# Editing a nanobody against a Paraburkholderia KTSC domain

The starting design is a 123-residue nanobody that sits against a helical stretch of its target, a KTSC domain-containing protein from Paraburkholderia, and reaches nearby loops and strands. Every structure here, like every rise, fall or tie in binding, is a computed estimate rather than a measurement.

Target sequence, possibly one domain of the protein: METNHITLDSVESSQIGAIGHDPLTNTLAMQFKAKKDAPVYHYANVDAAMFEALKTAESVGKHFATHIKAFPQKYPCTRIPAPEVEV

Starting nanobody: QVQLVESGGGLVQAGGSLRLSCAASGSNISLGARGWYRQAPGKERELVAAINSLGITNYADSVKGRFTISRDNAKNTVYLQMNSLKPEDTAVYYCNFLRVYLFGPSDDDKYYWGKGTPVTVSS

This is the structural model for those sequences.
């Protein structure tokens, strides 16, 4: 059985805290900066080339907004609730 | 606030062409996408074409090669050129603006809609 291996790595951004990618499912994992309980958002249909372009962009936030958020039918979003464990 | 006004719909025979226009007014819109959706009777509203601020486009598979979205930034207007029309293209076509905020999740983004323009393709 294959497990979901969407590891989040920190990025230098005023809006985005971490990003990750699962190339088996073409899923982008995105975590925005928040005080606590930051949920993870999954965007479907993001291939490795798009993830690399996002990861290496001059502004990860602007690249995400213009290339991925702008096309929600191509990159549908699912909110992954924060774990209910500790604070 | 954003107002969107569609024009150019009508009745056309199969194989024909129509050009839809959507003029936007209101706040300056630099992020997000402009586009066209359609809704046929008894069906869900579906994407037809979208174009972002960089000119990158996205088309429904059913219209690829037949429809072309374009924009004129000076007129704040988006166009949909519809060629080789089929009876299956019959629907109300809605102009759309998806306002994307620079930060935050997609559920903070906002959809703006025109009133729709009917297109009927007769066989």
């Amino acid at each position: 059985m294959e497990t979901n291996h969407i590891t989040l790595d920190s990025v230098e951004s005023s809006q985005i805290g971490a990003i990750g990618h699962d190339p088996l499912t073409n899923t982008l994992a995105m975590q925005f900066k928040a005080k606590k309980d930051a949920p993870v958002y999954h965007y479907a249909n993001v291939d490795a080339a798009m993830f690399e372009a996002l990861k290496t962009a001059e502004s990860v936030g602007k690249h995400f907004a213009t290339h991925i958020k702008a096309f929600p039918q191509k990159y549908p979003c699912t909110r992954i609730p924060a774990p209910e464990v500790e604070v | 606030q954003v107002q969107l006004v569609e024009s150019g719909g009508g009745l056309v025979q199969a194989g024909g062409s129509l050009r839809l226009s959507c003029a936007a007014s209101g706040s300056n819109i630099s992020l997000g996408a402009r586009g066209w959706y359609r809704q046929a009777p008894g069906k869900e509203r579906e994407l037809v074409a979208a174009i972002n601020s960089l000119g990158i486009t996205n088309y429904a598979d059913s219209v690829k090669g037949r429809f072309t979205i374009s924009r004129d930034n000076a007129k704040n207007t988006v166009y949909l050129q519809m060629n080789s029309l089929k009876p299956e293209d019959t629907a109300v076509y809605y102009c759309n603006f998806l306002r994307v905020y620079l930060f935050g999740p997609s559920d903070d983004d906002k959809y703006y809609w025109g009133k729709g323009t009917p297109v009927t393709v007769s066989s």

Numbering runs sequentially along each chain, without an antibody numbering scheme. In the binder's CDR2, Ala50, Asn52, Ile56 and Asn58 surround target Phe71, and Asn52 hydrogen-bonds to the backbone of target Thr66. CDR3 wraps around target Lys69, offering backbone hydrogen bonds and a salt bridge from Asp109. Framework residues Tyr37 and Leu47 meet target Gln73.

Each mutant is compared with the baseline, the best design so far. All edits are in the binder.

## G32T, A50P and S53N

Q: What comes of G32T, A50P and S53N?

A: Computed binding drops sharply, and the baseline stays. The mutant cannot be placed reliably. Ala50 lies against target Phe71, while Gly32 and Ser53 graze target Ala70 and Thr66. Proline could distort the backbone beside Phe71, but any of these edits may be responsible.

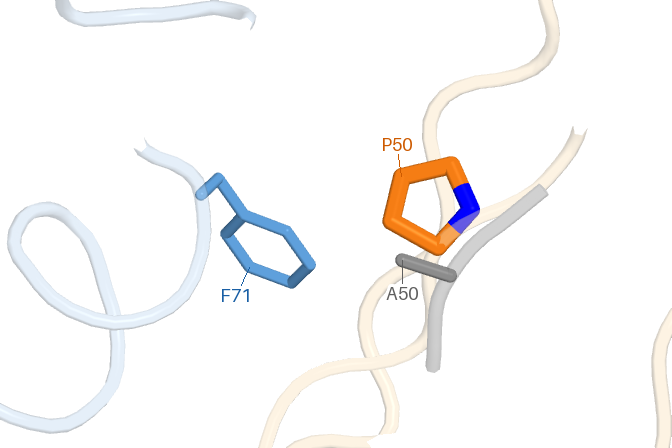
A50P beside target Phe71, with the mutant laid onto the baseline pose, the old side chain gray, the new one orange and target residues blue. The close-ups each come from a single predicted structure, whose polar contacts are dashed; only those that persist from model to model count as bonds in the text.

## I56T, G104P and S106G

Q: How does the design respond to I56T, G104P and S106G?

A: Computed binding is about level, so none is kept. Binder Thr56 holds target Phe71 but lets go of His67. In CDR3, Pro104 lacks glycine's backbone bond to target Lys69, and Gly106 gives up serine's contacts with target Tyr43 and Cys77. Binder Leu102 leaves target Lys62, while Leu54 gains Thr66. The lost contacts appear dispensable or compensated.

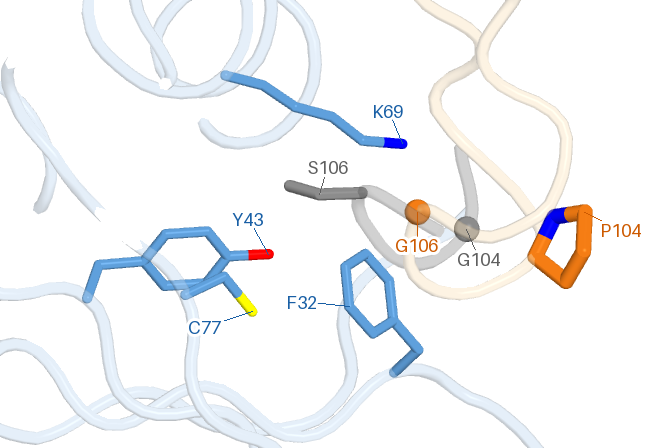
S106G and G104P with target Phe32, Tyr43, Lys69 and Cys77.

## N28I, Y101S and G104P

Q: What happens with N28I, Y101S and G104P?

A: The mutant outperforms in silico and becomes the baseline. In CDR3, Ser101 keeps tyrosine's backbone bond to target Lys69 and adds a hydrogen bond through its small hydroxyl side chain. Pro104 trades a Lys69 bond for contact with target Tyr41, a suitable aromatic partner for proline's ring. Binder Ser106 loses target Tyr43 and Cys77, and CDR1 position 28 stays off the interface. The CDR3 edits seem the likelier contributors, though neither is isolated.

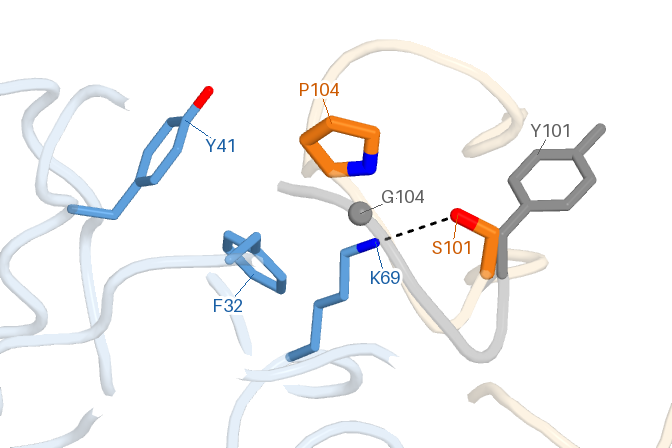
G104P and Y101S with target Phe32, Tyr41 and Lys69.

## F103G

Q: What does F103G do in CDR3?

A: Computed binding goes up, and the edit joins the baseline. Phenylalanine rested against target Gln15, whereas glycine makes a backbone hydrogen bond to target Lys69. Its flexibility probably lets the loop turn toward the lysine. Binder Leu31 also gains target Thr66, while Leu102 loses Gly61.

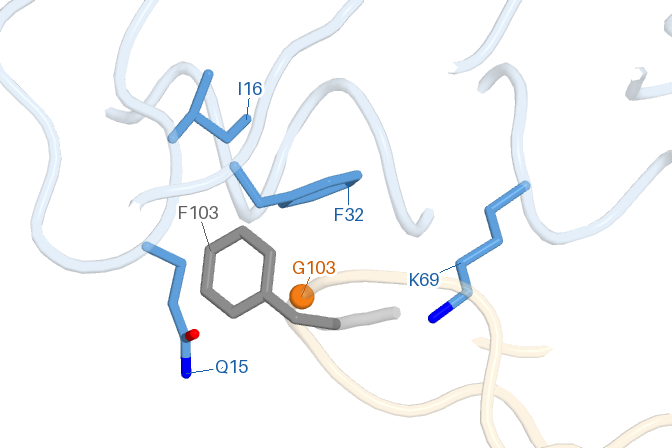
F103G with target Gln15, Ile16, Phe32 and Lys69.

## L102R

Q: How does L102R fare in CDR3?

A: Computed binding hardly moves, and the baseline stands. Leucine only skims the target, while the longer arginine lies along target Gly61 and Lys62. Placing a positive charge near a lysine may offset the extra contact.

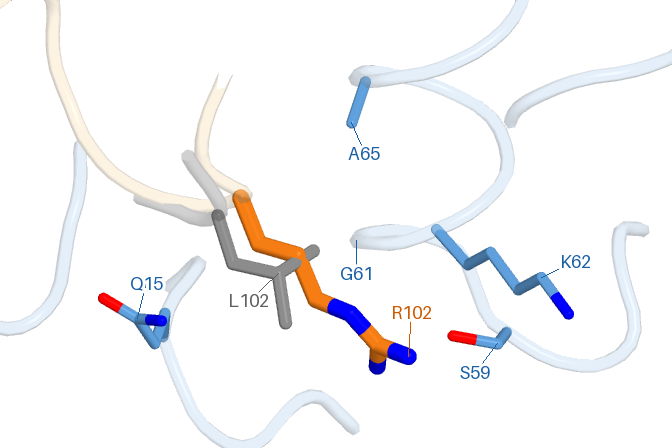
L102R with target Gln15, Gly61, Lys62 and Ala65.

## N52R

Q: What is the effect of N52R in CDR2?

A: The mutant is expected to be a much weaker binder and is dropped. No dependable pose emerges. Binder Asn52 bonds to the backbone of target Thr66 while touching Phe71, and arginine is probably too long to do both.

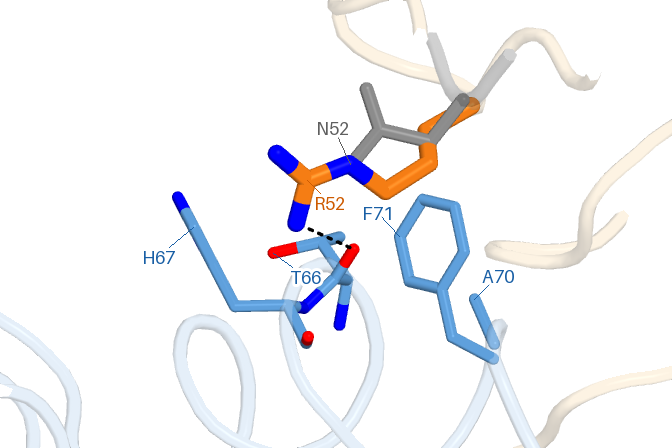
N52R with target Thr66, His67, Ala70 and Phe71.

## L54P, N58D and Y111R

Q: Where do L54P, N58D and Y111R take the design?

A: Computed binding goes down, leaving the baseline in place. In CDR2, Pro54 moves closer to target Thr66, and Asp58 retains asparagine's contacts with target Phe71 and Lys74. In CDR3, Arg111 loses tyrosine's hydrogen bond to target Gln73. Binder Leu31 also leaves target Ala65 and Thr66. These losses may outweigh the added contact.

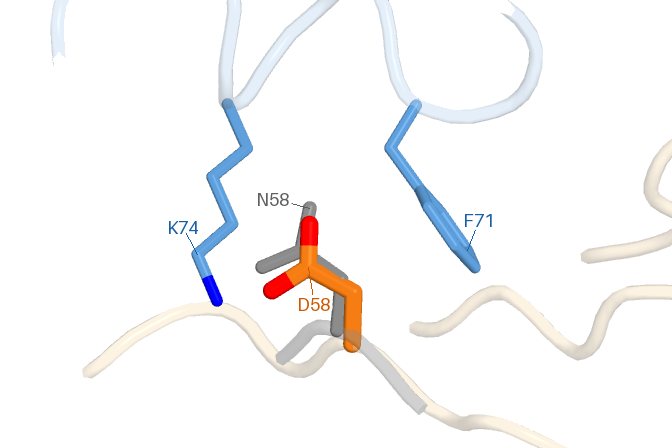
N58D with target Phe71 and Lys74.

## G103I, P104Y and P105Y

Q: What follows from G103I, P104Y and P105Y?

A: This mutant underperforms in silico and is set aside. Binder positions 103 and 104 lose their backbone bonds to target Lys69, and Ser101 loses its side-chain bond. Binder Tyr104 touches target Phe32 and Ala34 but leaves Tyr41, which binder Tyr105 only brushes. The bulkier residues seem to reshape the turn around the lysine.

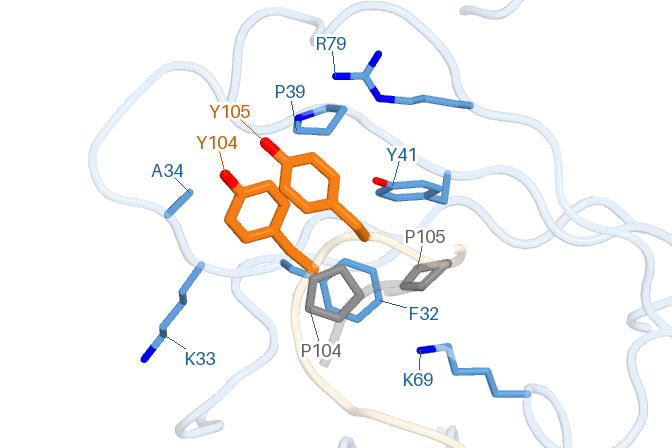
P104Y and P105Y with target Phe32, Ala34, Tyr41 and Lys69.

## S101N, G103I and D109N

Q: How do S101N, G103I and D109N compare with the baseline?

A: A weaker binder is expected, so they are discarded. All three CDR3 positions give up their bonds to target Lys69, including the salt bridge, which neutral asparagine cannot form. Binder Ile103 finds target Gln15 and Phe32, apparently a poor exchange. Binder Leu31 also loses target Ala65, and Pro104 loses Phe32.

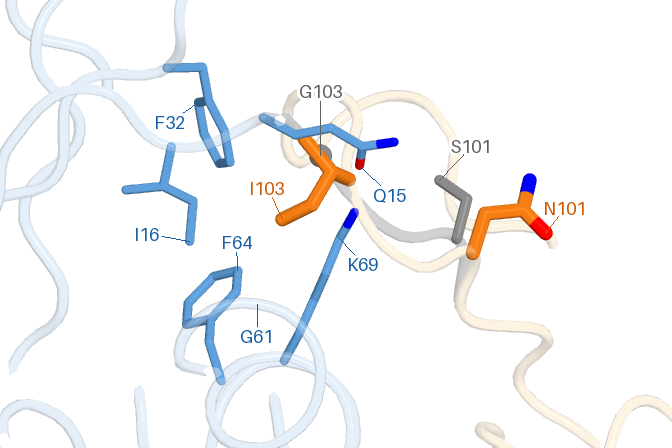
G103I and S101N with target Gln15, Phe32 and Lys69.

## N52L, L98Y and G103I

Q: What results from N52L, L98Y and G103I?

A: Computed binding falls steeply, and the baseline remains. The mutant's placement is uncertain. Binder Leu52 lacks the amide that bonded to target Thr66, Tyr98 adds bulk where leucine met target Ala70 and Pro72, and Ile103 replaces the glycine bonded to target Lys69. Each could contribute.

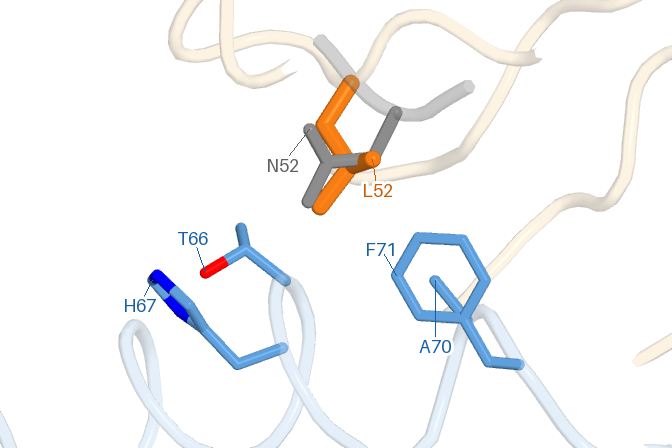
N52L with target Thr66, His67, Ala70 and Phe71.

## L31N, G32K and P105I

Q: What about L31N, G32K and P105I?

A: The mutant badly underperforms in silico and is not kept. It finds no convincing pose. In CDR1, polar asparagine replaces a leucine lying along target Lys62, Ala65 and Thr66, and lysine may crowd target Ala70. In CDR3, the proline ring against target Tyr41 is gone. These effects cannot be separated.

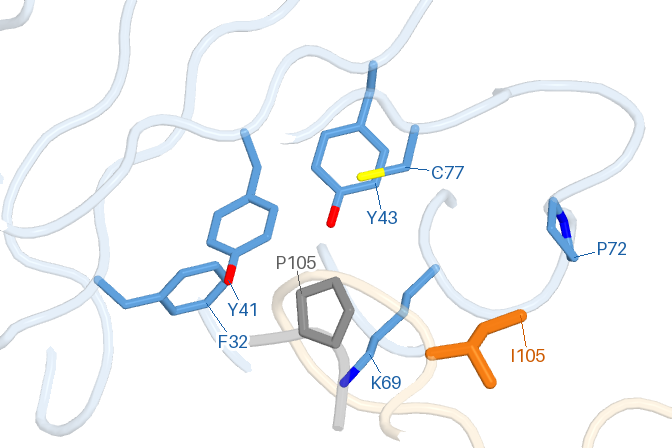
P105I with target Phe32, Tyr41 and Tyr43, the mutant laid onto the baseline pose.

## S53P, D109G and Y111F

Q: What do S53P, D109G and Y111F bring?

A: Computed binding declines, and the baseline carries on. Binder Gly109 cannot form the salt bridge to target Lys69, and Phe111 lacks the hydroxyl for bonding to target Gln73. Binder Pro104 loses its Lys69 bond too, and Pro53 drifts from target Thr66. New contacts with target Gln15, Phe32 and Thr66 seem insufficient to replace the polar bonds.

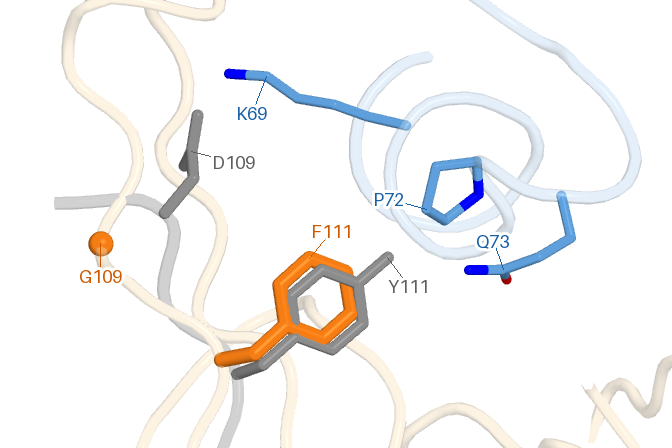
Y111F and D109G with target Lys69, Pro72 and Gln73.

## A50T, I56V and N58G

Q: How does CDR2 take A50T, I56V and N58G?

A: A far weaker binder is expected, and the edits are dropped. Binder Thr50 scarcely reaches target Phe71, Val56 keeps that ring but loses target His67, and Gly58 abandons both Phe71 and target Lys74. Since the I56T mutant lost His67 without an overall cost, positions 50 and 58 are the stronger suspects.

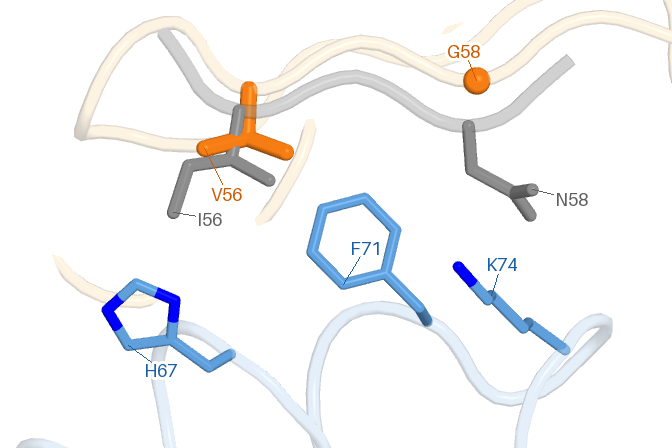
I56V and N58G with target His67, Phe71 and Lys74.

## L54V, L98P and P104S

Q: What is the outcome of L54V, L98P and P104S?

A: Computed binding goes down a long way, so the baseline holds. No trustworthy complex is predicted. Binder Leu54 is peripheral, but Leu98 covers target Ala70 and Pro72, and Pro104 sits against target Phe32 and Tyr41. Moving proline between these CDR3 sites could disturb both packing and loop shape.

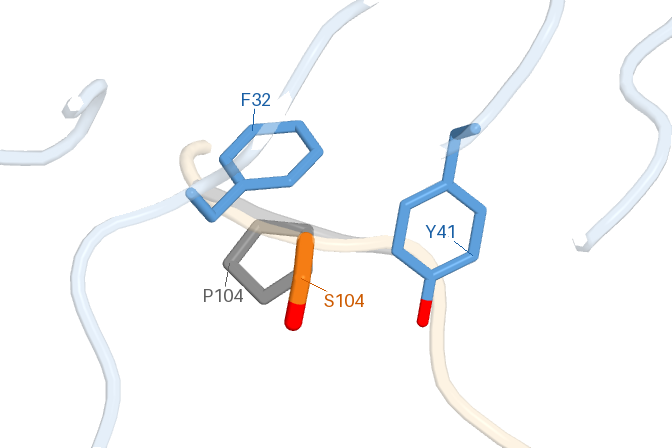
P104S with target Phe32 and Tyr41.

## G32Y, I51L and P105I

Q: How do G32Y, I51L and P105I play out?

A: In silico the mutant underperforms heavily, and it is left behind. Its pose is unresolved. Binder Tyr32 may not fit beside target Ala70, and Ile105 again removes the proline against target Tyr41. Binder Ile51 only grazes target Phe71, so contacts say little about that edit.

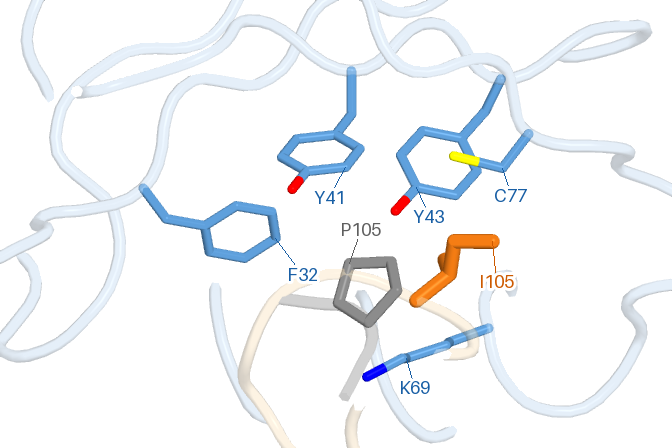
P105I with target Phe32, Tyr41, Tyr43 and Lys69.

## L31V, G32S and L54A

Q: What changes with L31V, G32S and L54A?

A: Computed binding decreases, and none is retained. Binder Val31 loses leucine's contacts with target Lys62, Ala65 and Thr66, plausibly because it is too short. Binder Ser32 and Ala54 remain at the fringe, near target Ala70 and Thr66 respectively.

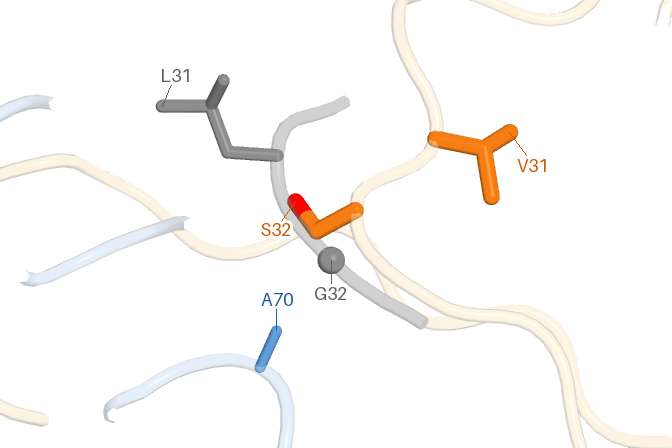
L31V and G32S with target Ala70, the baseline binder laid onto the new pose.

## N52H, L54N and I56V

Q: What do N52H, L54N and I56V do in CDR2?

A: The mutant is expected to bind much more weakly, and the baseline is unchanged. Binder His52 touches target Phe71 but loses the bond to Thr66, a likely cost. Binder Val56 loses target His67, and Asn54 stays peripheral. Binder Leu31, Leu47 and Ala50 also shed contacts, suggesting a wider shift, although Pro105 gains target Phe32.

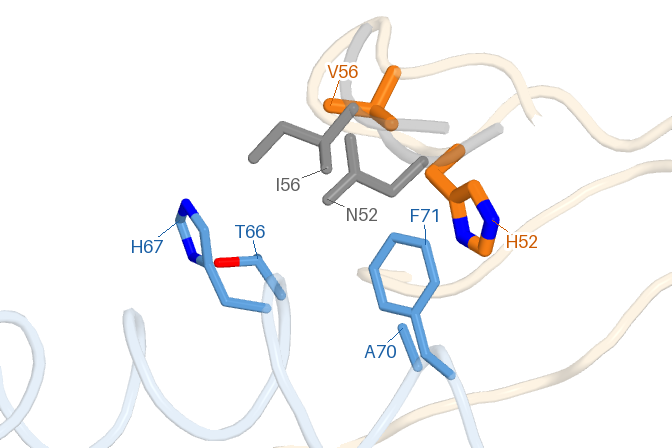
N52H and I56V with target Thr66, His67, Ala70 and Phe71.

## L54T, L98S and P104Q

Q: How does the design fare with L54T, L98S and P104Q?

A: Computed binding plunges, and the mutant is discarded. It cannot be positioned with confidence. Binder position 54 lies at the edge, but polar residues at 98 and 104 probably suit target Ala70, Pro72, Phe32 and Tyr41 less well than leucine and proline do.

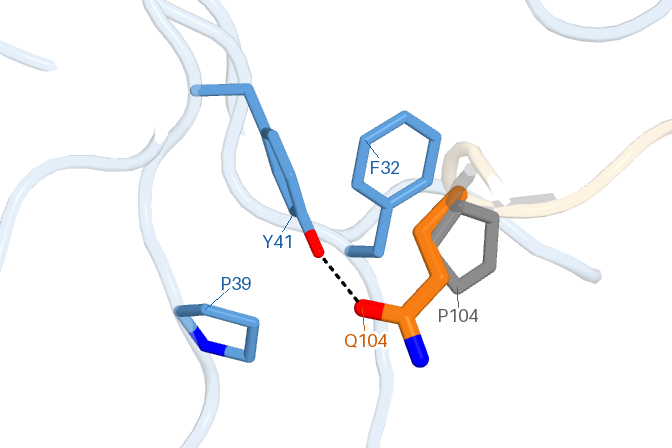
P104Q with target Phe32, Pro39 and Tyr41.

## I56G, N58D and L102R

Q: What comes of combining I56G, N58D and L102R?

A: The mutant is expected to be a stronger binder and becomes the baseline. Binder Asp58 keeps target Phe71 and Lys74 and adds a hydrogen bond to the Lys74 backbone. Binder Gly56 gives up most of isoleucine's contact, while Arg102 again lies along target Gly61 and Lys62. Binder Ala33 gains target Phe71 and Leu54 gains Thr66, which Leu31 loses.

L102R was neutral alone, and N58D appeared in a mutant that underperformed. Removing bulk at position 56 may let CDR2 settle differently, but no single edit can take the credit.

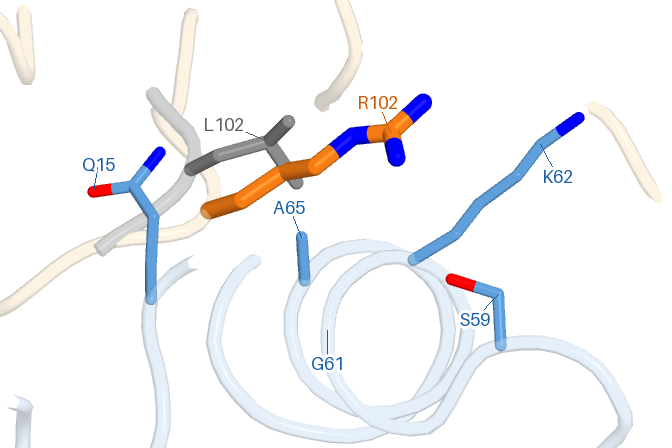
L102R with target Gln15, Gly61, Lys62 and Ala65.

## The resulting design

The best design carries N28I, I56G, N58D, Y101S, L102R, F103G and G104P. It far outperforms the start in silico, with a moderately confident predicted interface.

Final nanobody: QVQLVESGGGLVQAGGSLRLSCAASGSIISLGARGWYRQAPGKERELVAAINSLGGTDYADSVKGRFTISRDNAKNTVYLQMNSLKPEDTAVYYCNFLRVSRGPPSDDDKYYWGKGTPVTVSS

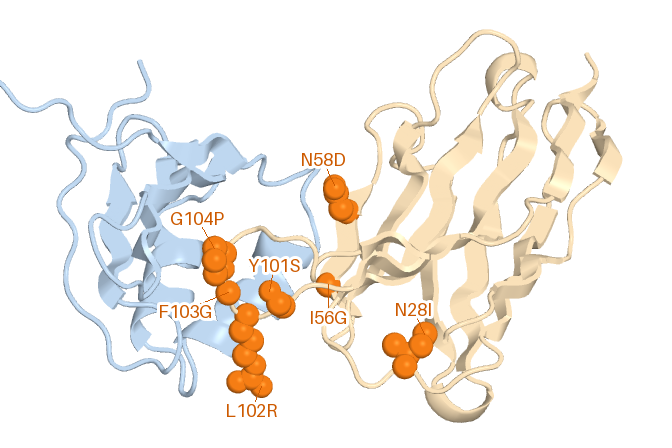
The whole final complex, target pale blue and binder pale orange, with side chains that differ from the start as orange spheres.

## What this target wants

Around target Lys69, the predictions favor a CDR3 turn rich in hydrogen bonds: a small hydroxyl at binder position 101, glycine at 103 and a negative charge at 109. Prolines at 104 and 105 suit the target's aromatic Phe32 and Tyr41 patch.

Around target Phe71, they favor binder Ala50, a compact amide at 52 that reaches the Thr66 backbone, and aspartate or asparagine at 58 beside Lys74. Binder position 56 need not be large. Leucines at binder positions 31 and 98 cover the target helix and Pro72, while the binder's Tyr37 bonds to target Gln73.

The predictions argue against replacing binder Asn52, adding bulk at binder positions 32 or 103 to 105, removing Tyr111's hydroxyl, or trading Lys69 bonds for nonpolar contact. Most of this evidence comes from grouped edits, with only F103G, L102R and N52R tested alone.